# Designing a minibinder for a DUF4440 domain-containing protein

The target is a DUF4440 domain-containing protein from Ditylenchus destructor.

Target sequence: MPLSQKEVDCLMHGLEEEFRKAFTDRDAKAIAELYHPQATLVFTGVKCDYGREAILKTYQEFMAAAPAPFQIFPELNAEAANGEYLITRGKYTWKDDEKKHYEQVFKKGADGKYLIYHDEFTP

Starting binder: GEDDEEDEQELKFLYYMLRLIRAALNGETGFLESYRDPEEYQRVRRYLEREERKIIRRIREILQ

This is the structural model for those sequences.
Amino acid sequence: MPLSQKEVDCLMHGLEEEFRKAFTDRDAKAIAELYHPQATLVFTGVKCDYGREAILKTYQEFMAAAPAPFQIFPELNAEAANGEYLITRGKYTWKDDEKKHYEQVFKKGADGKYLIYHDEFTP
Amino acid sequence: GEDDEEDEQELKFLYYMLRLIRAALNGETGFLESYRDPEEYQRVRRYLEREERKIIRRIREILQ
């Protein structure tokens, strides 16, 4: 059975809060563990990381650069394949006013936990 | 002061982002060159060039 829109939105809210906590804690290892072992992380045009080891290294460097807190403005939350995937798309911004694009795809694991499978954001 | 600390943190992030964007524009990562459609390549390249200019402008504003 496909997930309802309310179920999708609720799941996405929880996944966002989990990521935000790890980000606020500046915990690059905790962030990397939210990604699927075979995930891709893309800064559009800039770089692409494949797998947790590369993603961890990127977040270690990112946290060392002291990023400001971010805000997100979701525009779409969806599911595919009877909840095997969750998709979120929208805008994000750092401290300043210009909004940038993001898209994340989550994949459901055997334990029912969703991990980020593809993550792309414009710089 | 508090404002100085916030400025130093923002500058650190801006220089980090500037370094990554410049490496991409200079072909150092190869990722930008992986776009096979010339129109898509130019669109992404122009976007990164705009972001580079915005970052440089913000750095100048903070250092003034």

All structures and binding effects described here are predicted by computation, and none has been measured.

## 1. Tyr47Phe

What happens when binder Tyr47, in the second helix, loses its hydroxyl? Tyr47Phe is predicted to bind far more weakly than the starting design. The tyrosine rests against target Thr122 and Pro123 and hydrogen-bonds to the Pro123 backbone, whereas the candidate has no reliable pose. Since the ring remains, the hydroxyl appears to be an important anchor.

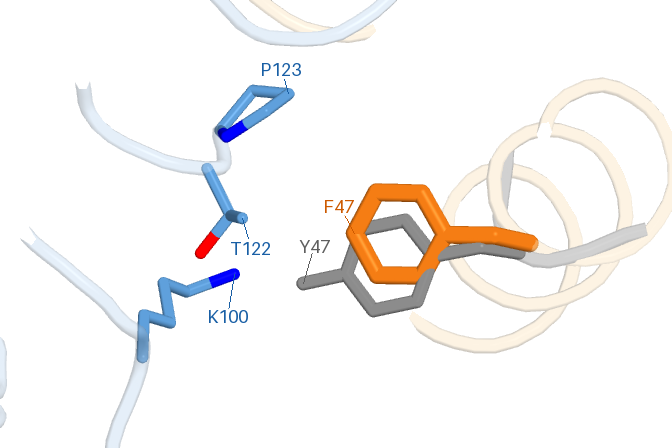
Tyr47Phe, with the old side chain in gray, the new one in orange, and target Lys100, Thr122 and Pro123 in blue. Here and below, any dashes link polar atoms that lie close in one sampled model; some don't hold up in repeat predictions, and the text doesn't count them.

## 2. Phe13Trp

Does a larger ring suit the binder's first helix? Phe13Trp is predicted to bind better and becomes the incumbent, the design on which changes are made. Both rings lie against target Phe62, Ala65, Pro67 and Trp94, but tryptophan may cover this hydrophobic patch more fully. A backbone hydrogen bond to Ala65 disappears, while binder Tyr16 gains a hydrogen bond to target Glu61.

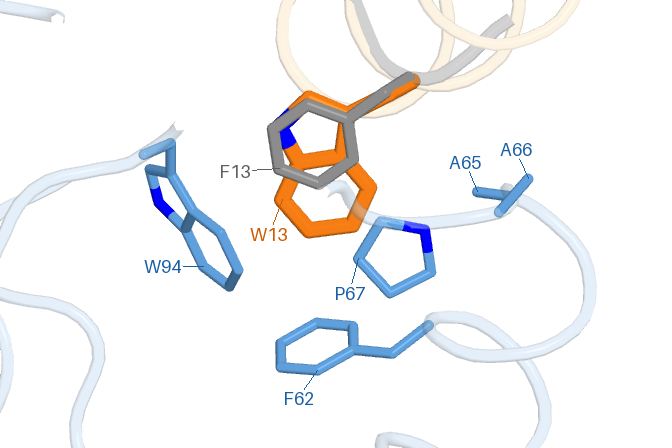
Phe13Trp among target Phe62, Ala65, Pro67 and Trp94.

## 3. Glu51Tyr

Can tyrosine replace an acid in the second helix? Glu51Tyr is predicted to bind much worse. Binder Glu51 forms a salt bridge with target Lys100, despite the like charge of nearby target Glu98. Tyrosine hydrogen-bonds to Lys100 and still touches Pro123, but apparently cannot make up for the charge pair. Binder Leu48 also loses contact with target Pro123.

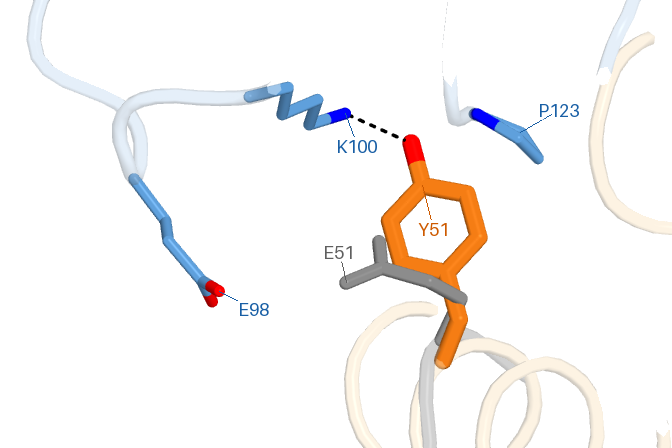
Glu51Tyr beside target Glu98, Lys100 and Pro123.

## 4. Gln9Glu/Leu20Phe/Glu51Lys

What do two altered charges and an added ring do together? Gln9Glu/Leu20Phe/Glu51Lys is predicted to bind far more weakly, with no dependable placement. In the incumbent, Gln9 touches target Ala66 and Leu20 grazes target Val46. Binder Lys51 would face target Lys100, turning attraction into repulsion, though the other changes may contribute.

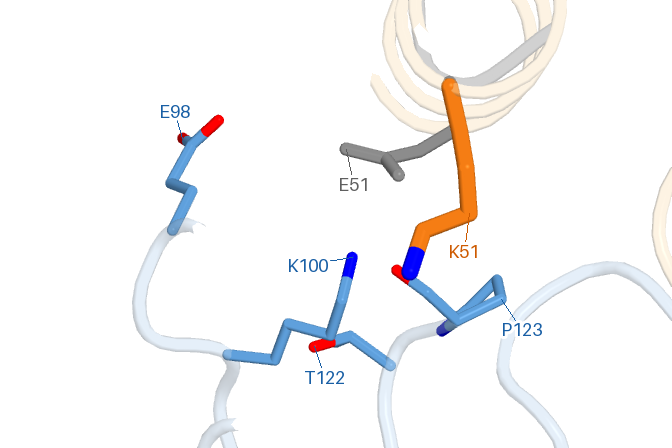
Glu51Lys, overlaid on the incumbent's pose, near target Glu98, Lys100 and Pro123.

## 5. Ala24Gln/Tyr47Trp

Is there room for more bulk on both helices? Ala24Gln/Tyr47Trp is predicted to bind much worse, and its pose is uncertain. Binder Ala24 sits against target Val46, where glutamine may be crowded, and tryptophan may be unable to reproduce the hydroxyl's bond to target Pro123. Either could be responsible.

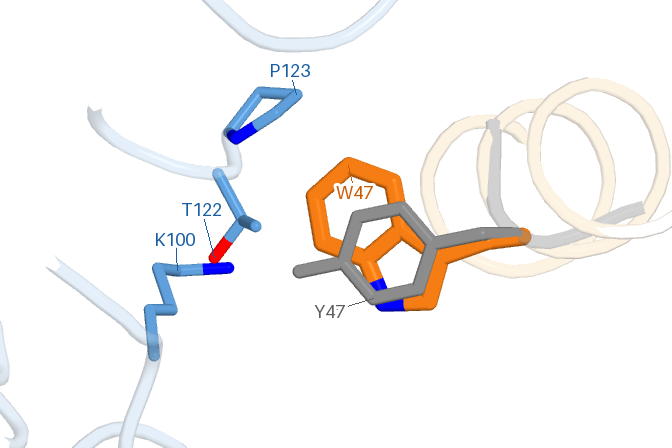
Tyr47Trp, placed on the incumbent's pose, with target Lys100, Thr122 and Pro123.

## 6. Lys12Gln/Leu20Ala/Glu51Gln

What if two charges become neutral and a leucine shrinks? Lys12Gln/Leu20Ala/Glu51Gln is predicted to bind far worse. Binder position 12 loses its hydrogen bond to the backbone of target Ala64, while position 20 still only brushes target Val46. Binder Gln51 hydrogen-bonds to target Glu98 instead of pairing with Lys100. Losing that salt bridge is again a plausible cost, though not the only one.

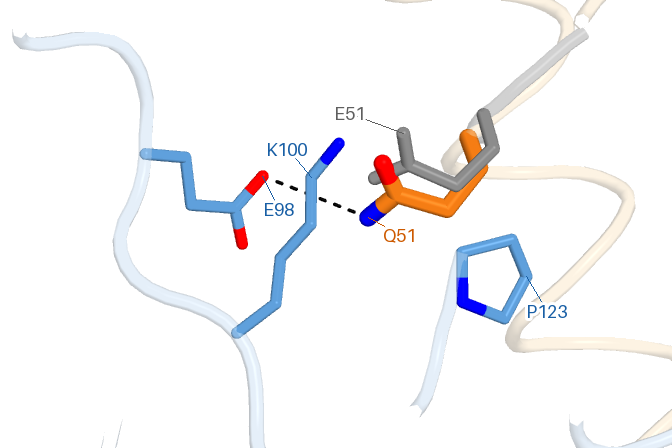
Glu51Gln with target Glu98, Lys100 and Pro123.

## 7. Trp13Phe/Tyr15Arg

How does the original phenylalanine fare beside a new arginine? Trp13Phe/Tyr15Arg is predicted to bind about as well as the incumbent, which stays. Binder Phe13 keeps target Phe62, Pro67 and Trp94 but loses Ala65, and binder Tyr16 loses its bond to target Glu61. Position 15 makes no lasting contact either way. The tie suggests that tryptophan's advantage is not universal.

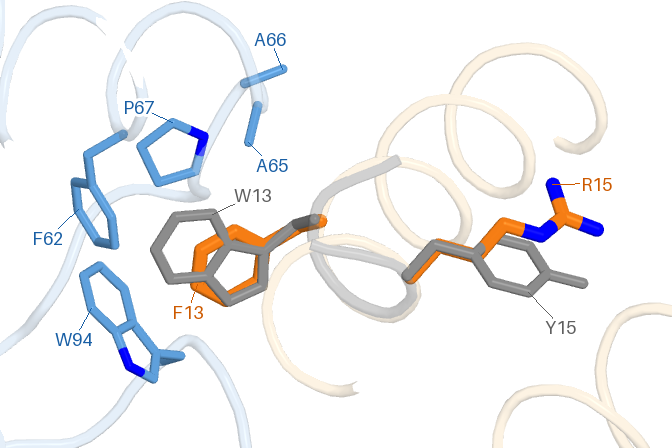
Trp13Phe/Tyr15Arg with target Phe62, Ala65, Pro67 and Trp94.

## 8. Tyr16Phe/Phe31Ala

What follows from trimming a hydroxyl in the first helix and a ring in the loop? Tyr16Phe/Phe31Ala is predicted to bind more tightly, and both changes are carried forward.

Binder Phe16 still lies against target Glu61, Phe62 and Ala65, without the hydrogen bond. Binder Ala31 keeps target Gly45, Val46 and Lys47 but gives up Val42 and Cys48. Binder Tyr35 and Tyr47 also lose target Gly45 and Thr122, respectively. These losses do not explain the gain, and neither change can be credited alone.

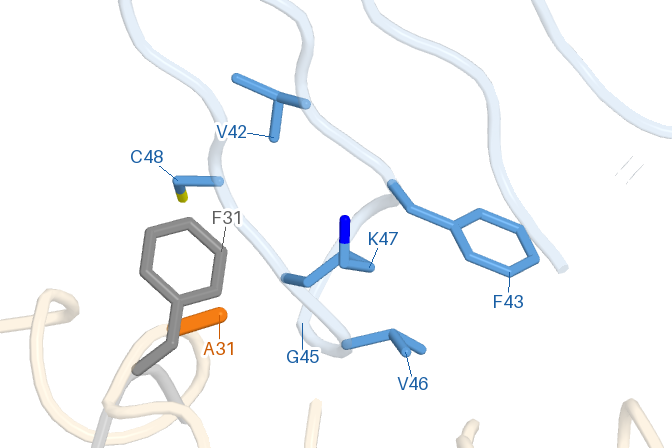
Phe31Ala against target Val42, Gly45, Val46, Lys47 and Cys48.

## 9. Phe16Tyr/Arg36Glu

Does restoring that hydroxyl, with a charge reversal in the loop, make a difference? Phe16Tyr/Arg36Glu is predicted to bind about equally well, so the incumbent stands. Binder Tyr16 regains its hydrogen bond to target Glu61, while position 36 has no steady contact before or after. The bond seems to add little, perhaps because water can satisfy both partners.

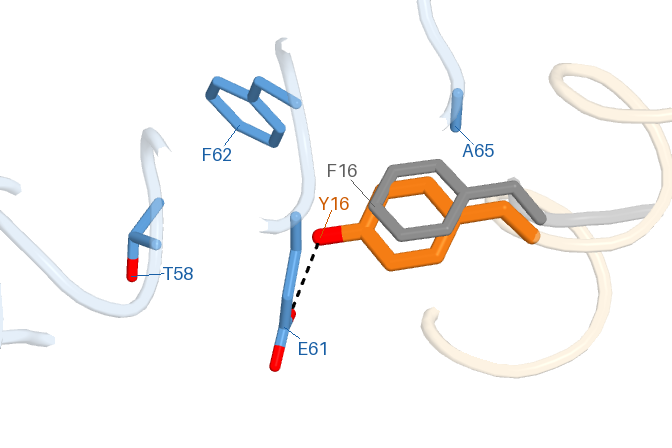
Phe16Tyr beside target Glu61, Phe62 and Ala65.

## 10. Trp13Val/Ala31Ile/Glu51Met

How do aliphatic side chains serve at three contact sites? Trp13Val/Ala31Ile/Glu51Met is predicted to bind much more weakly and finds no convincing pose. Valine probably covers less of the patch around target Phe62 and Trp94, isoleucine may crowd target Val46, and methionine cannot form a salt bridge with target Lys100. Their separate effects are unknown.

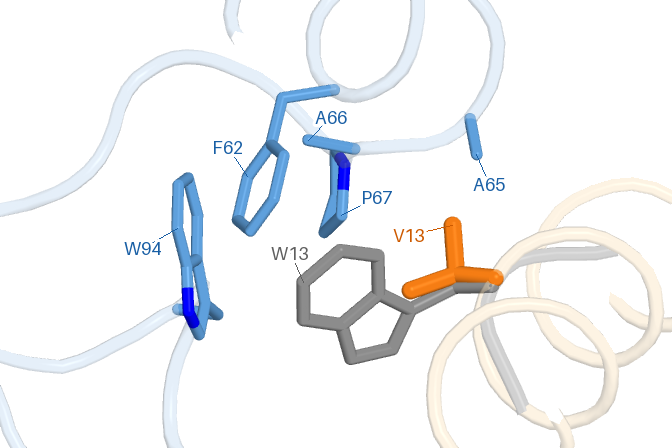
Trp13Val, overlaid on the incumbent's pose, among target Phe62, Ala65, Pro67 and Trp94.

## 11. Phe16Lys

Would a positive charge suit the site next to target Glu61? Phe16Lys is predicted to bind worse. The lysine hydrogen-bonds to the Glu61 backbone without forming a salt bridge, and of the ring's packing partners it keeps only Phe62. Contacts shift elsewhere too: binder Arg50 pairs with target Glu98, while binder Trp13 loses target Trp94. A ring probably seats this helix better.

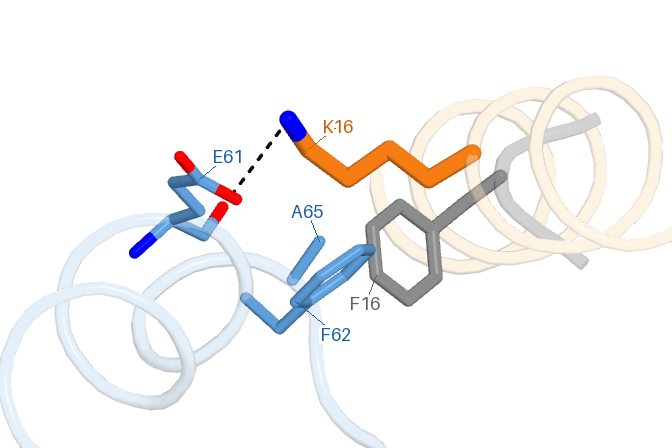
Phe16Lys with target Glu61, Phe62 and Ala65.

## 12. Leu32Phe/Val44Pro

What about a ring in the loop and a proline in the second helix? Leu32Phe/Val44Pro is predicted to bind far worse, with no trustworthy pose. Both original residues only graze target Gly45, so lost contacts explain little. Proline lacks the backbone NH that helices use for hydrogen bonding and may distort the binder, although phenylalanine could also interfere.

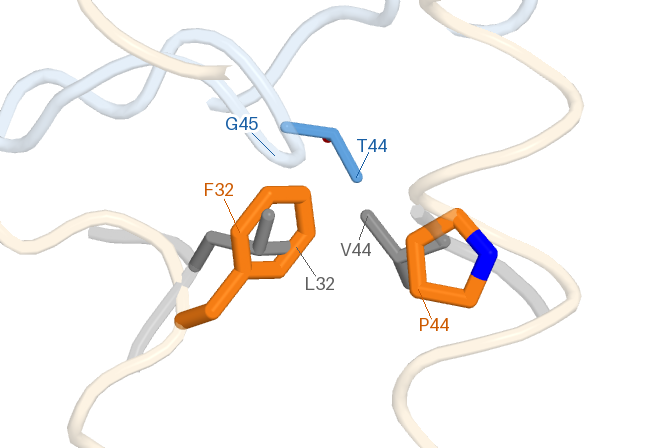
Leu32Phe/Val44Pro near target Thr44 and Gly45.

## 13. Ile21Arg/Ala24Val

How does the end of the first helix take a charge and a branched side chain? Ile21Arg/Ala24Val is predicted to bind far more weakly and cannot be placed with confidence. Binder Ile21 skims target Val46 and Pro123, and binder Ala24 rests on that same valine. Arginine may suit these nonpolar neighbours poorly, and position 24 may have little spare room.

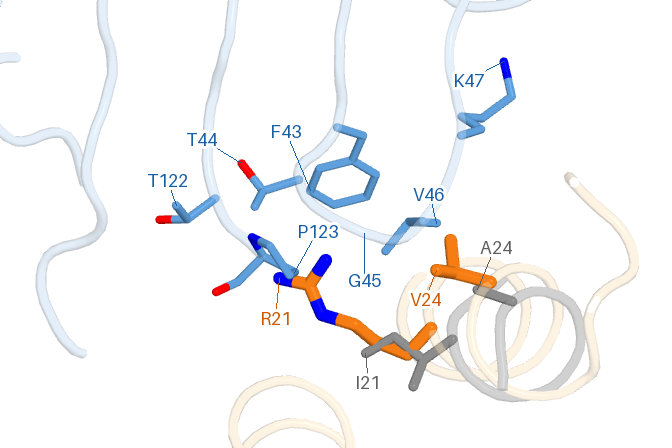
Ile21Arg/Ala24Val, laid on the incumbent's pose, near target Phe43, Val46 and Pro123.

## 14. Leu20Ile/Ile21Ala/Ala31Phe

What if the loop's ring returns while two helix residues are reshaped? Leu20Ile/Ile21Ala/Ala31Phe is predicted to bind much worse, leaving the pose unresolved. In the incumbent, Leu20 meets target Phe43 and Phe62, and Ile21 touches the target only lightly. Earlier designs accommodate binder Phe31, so disturbed helix packing is a reasonable but unproven explanation.

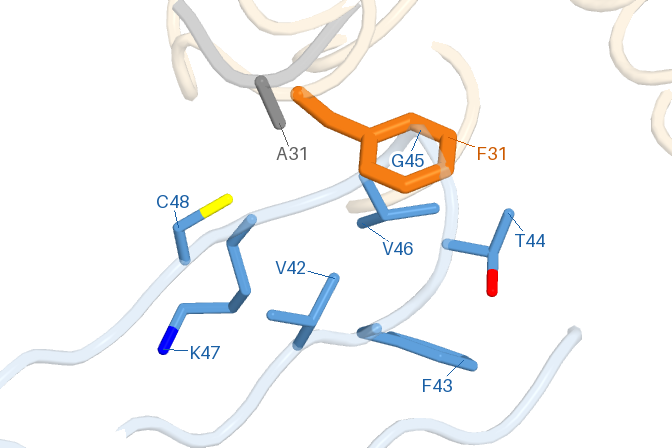
Ala31Phe, superposed on the incumbent's pose, along target Val42 to Cys48.

## 15. Gln9Asp/Glu10Asp/Val44Ile

What do two aspartates in the first helix and an isoleucine in the second bring? Gln9Asp/Glu10Asp/Val44Ile is predicted to bind more tightly and becomes the incumbent.

Binder Glu10 has no steady contact, but the shorter Asp10 lies against target Trp94 and Lys95 and forms a salt bridge with the lysine. Position 9 trades a hydrogen bond to the backbone of target Ala65 for contact with Ala66, and position 44 remains peripheral. Binder Leu14 also reaches target Trp94, though binder Met17 loses target Pro123. The new charge pair may explain the gain, but it is not tested alone.

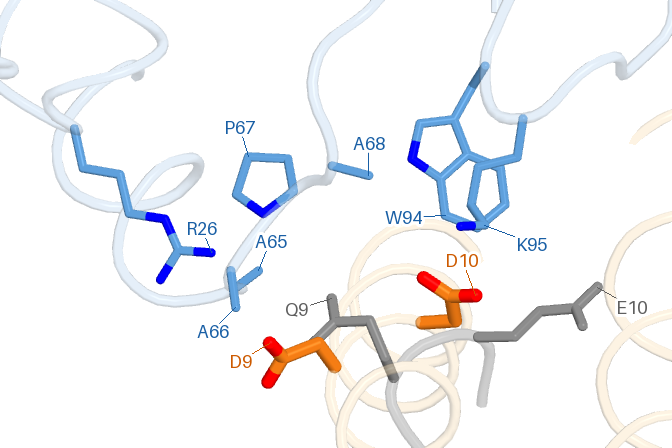
Gln9Asp/Glu10Asp with target Ala65, Ala66, Trp94 and Lys95.

## 16. Thr29Ile

Does binder loop position 29 prefer a polar or a nonpolar side chain? Thr29Ile is predicted to bind more weakly. Threonine hydrogen-bonds to the backbone of target Val46, while isoleucine simply leans on Val46 and Lys47. The added packing apparently does not repay the lost bond to this strand.

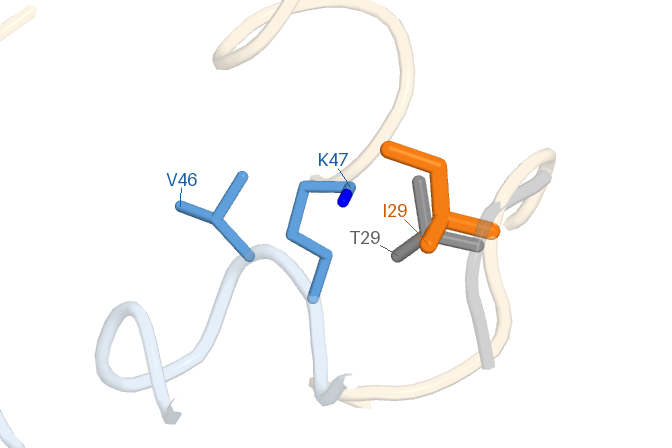
Thr29Ile beside target Val46 and Lys47.

## 17. Ile44Gln

How does an amide fare at the edge of the interface? Ile44Gln is predicted to bind much as the incumbent does and is not kept. Isoleucine brushes target Thr44 and Gly45, whereas glutamine hydrogen-bonds to the Thr44 backbone and rests on Gly45. The cost of ordering a flexible polar side chain may cancel the benefit.

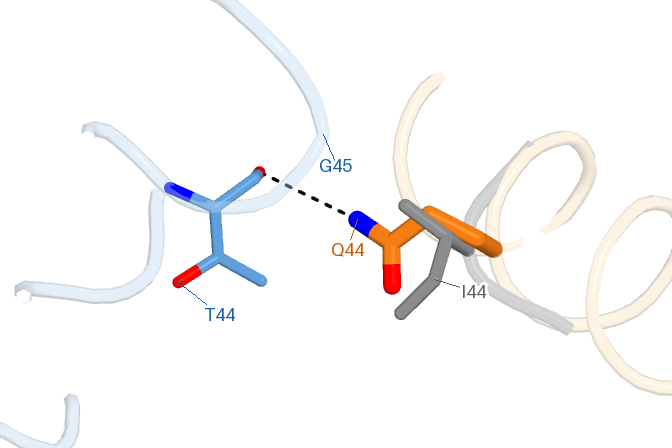
Ile44Gln next to target Thr44 and Gly45.

## 18. Glu51Trp

Can a broad ring stand in for binder Glu51? Glu51Trp is predicted to bind worse. Tryptophan spreads over target Glu98, Lys100 and Pro123 and hydrogen-bonds to the Pro123 backbone, but the salt bridge is gone, and binder Leu14 loses target Trp94. As with tyrosine, added surface seems worth less here than complementary charge.

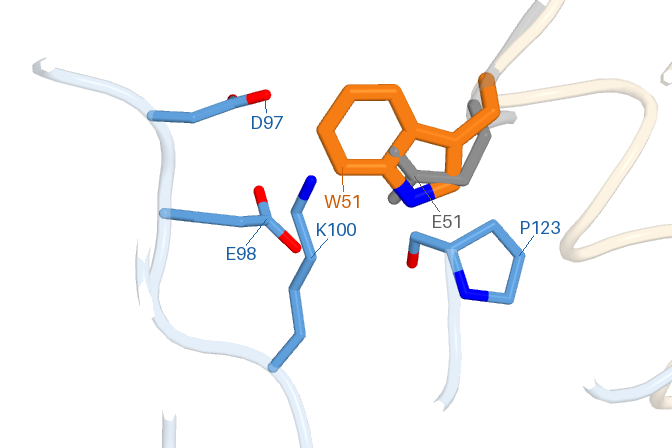
Glu51Trp among target Asp97, Glu98, Lys100 and Pro123.

## 19. Ile21Val

Does one carbon matter at binder position 21? With Ile21Val, predicted binding is essentially unchanged, and the incumbent stays. Valine loses isoleucine's faint contacts with target Val46 and Pro123, which suggests that they contribute little.

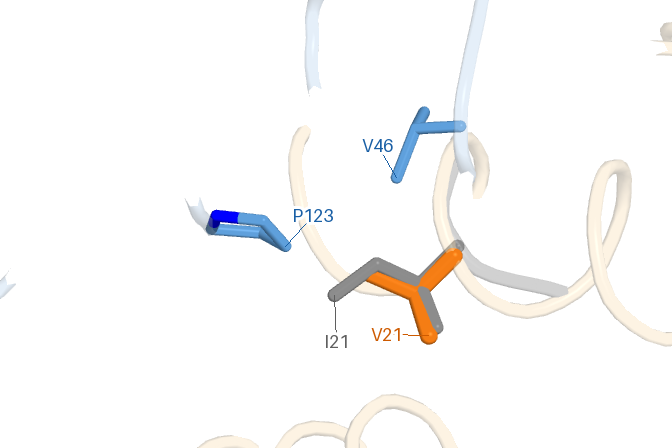
Ile21Val near target Val46 and Pro123.

## What this target wants from a binder

The best design is candidate 15, which carries Gln9Asp/Glu10Asp/Phe13Trp/Tyr16Phe/Phe31Ala/Val44Ile. It is predicted to bind far better than the starting design, with a confidently modelled interface.

Final binder: GEDDEEDEDDLKWLYFMLRLIRAALNGETGALESYRDPEEYQRIRRYLEREERKIIRRIREILQ

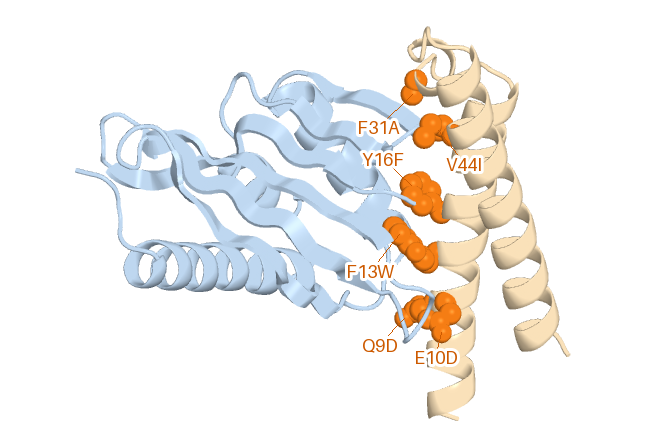
The whole final complex, with the target pale blue, the binder pale orange and the side chains that differ from the start as orange spheres.

Along the binder's first helix, the predictions favor aromatic rings at positions 13 and 16, covering the patch formed by target Phe62, Ala65, Pro67 and Trp94. Tryptophan has the edge at 13 in the direct comparison, while phenylalanine or tyrosine serves at 16. Nearby, binder Glu6 and Asp10 pair with target Lys95, and binder Lys12 bonds to the backbone of target Ala64. Binder Met17, Leu20 and Ala24 continue the nonpolar face toward target Phe43 and Val46.

In the loop, they favor Thr29, which hydrogen-bonds to the backbone of target Val46, and alanine suffices at 31. In the second helix, they favor the Tyr47 hydroxyl for the backbone of target Pro123 and the negative charge of Glu51 for target Lys100.

The predictions argue against removing those three polar anchors or putting lysine at 16, even when new contacts appear. Larger residues at 24, replacements for Leu20 and proline at 44 also look unfavorable, though they appear only alongside other changes. Valine at 21 and glutamine at 44 are tolerated, with no predicted gain.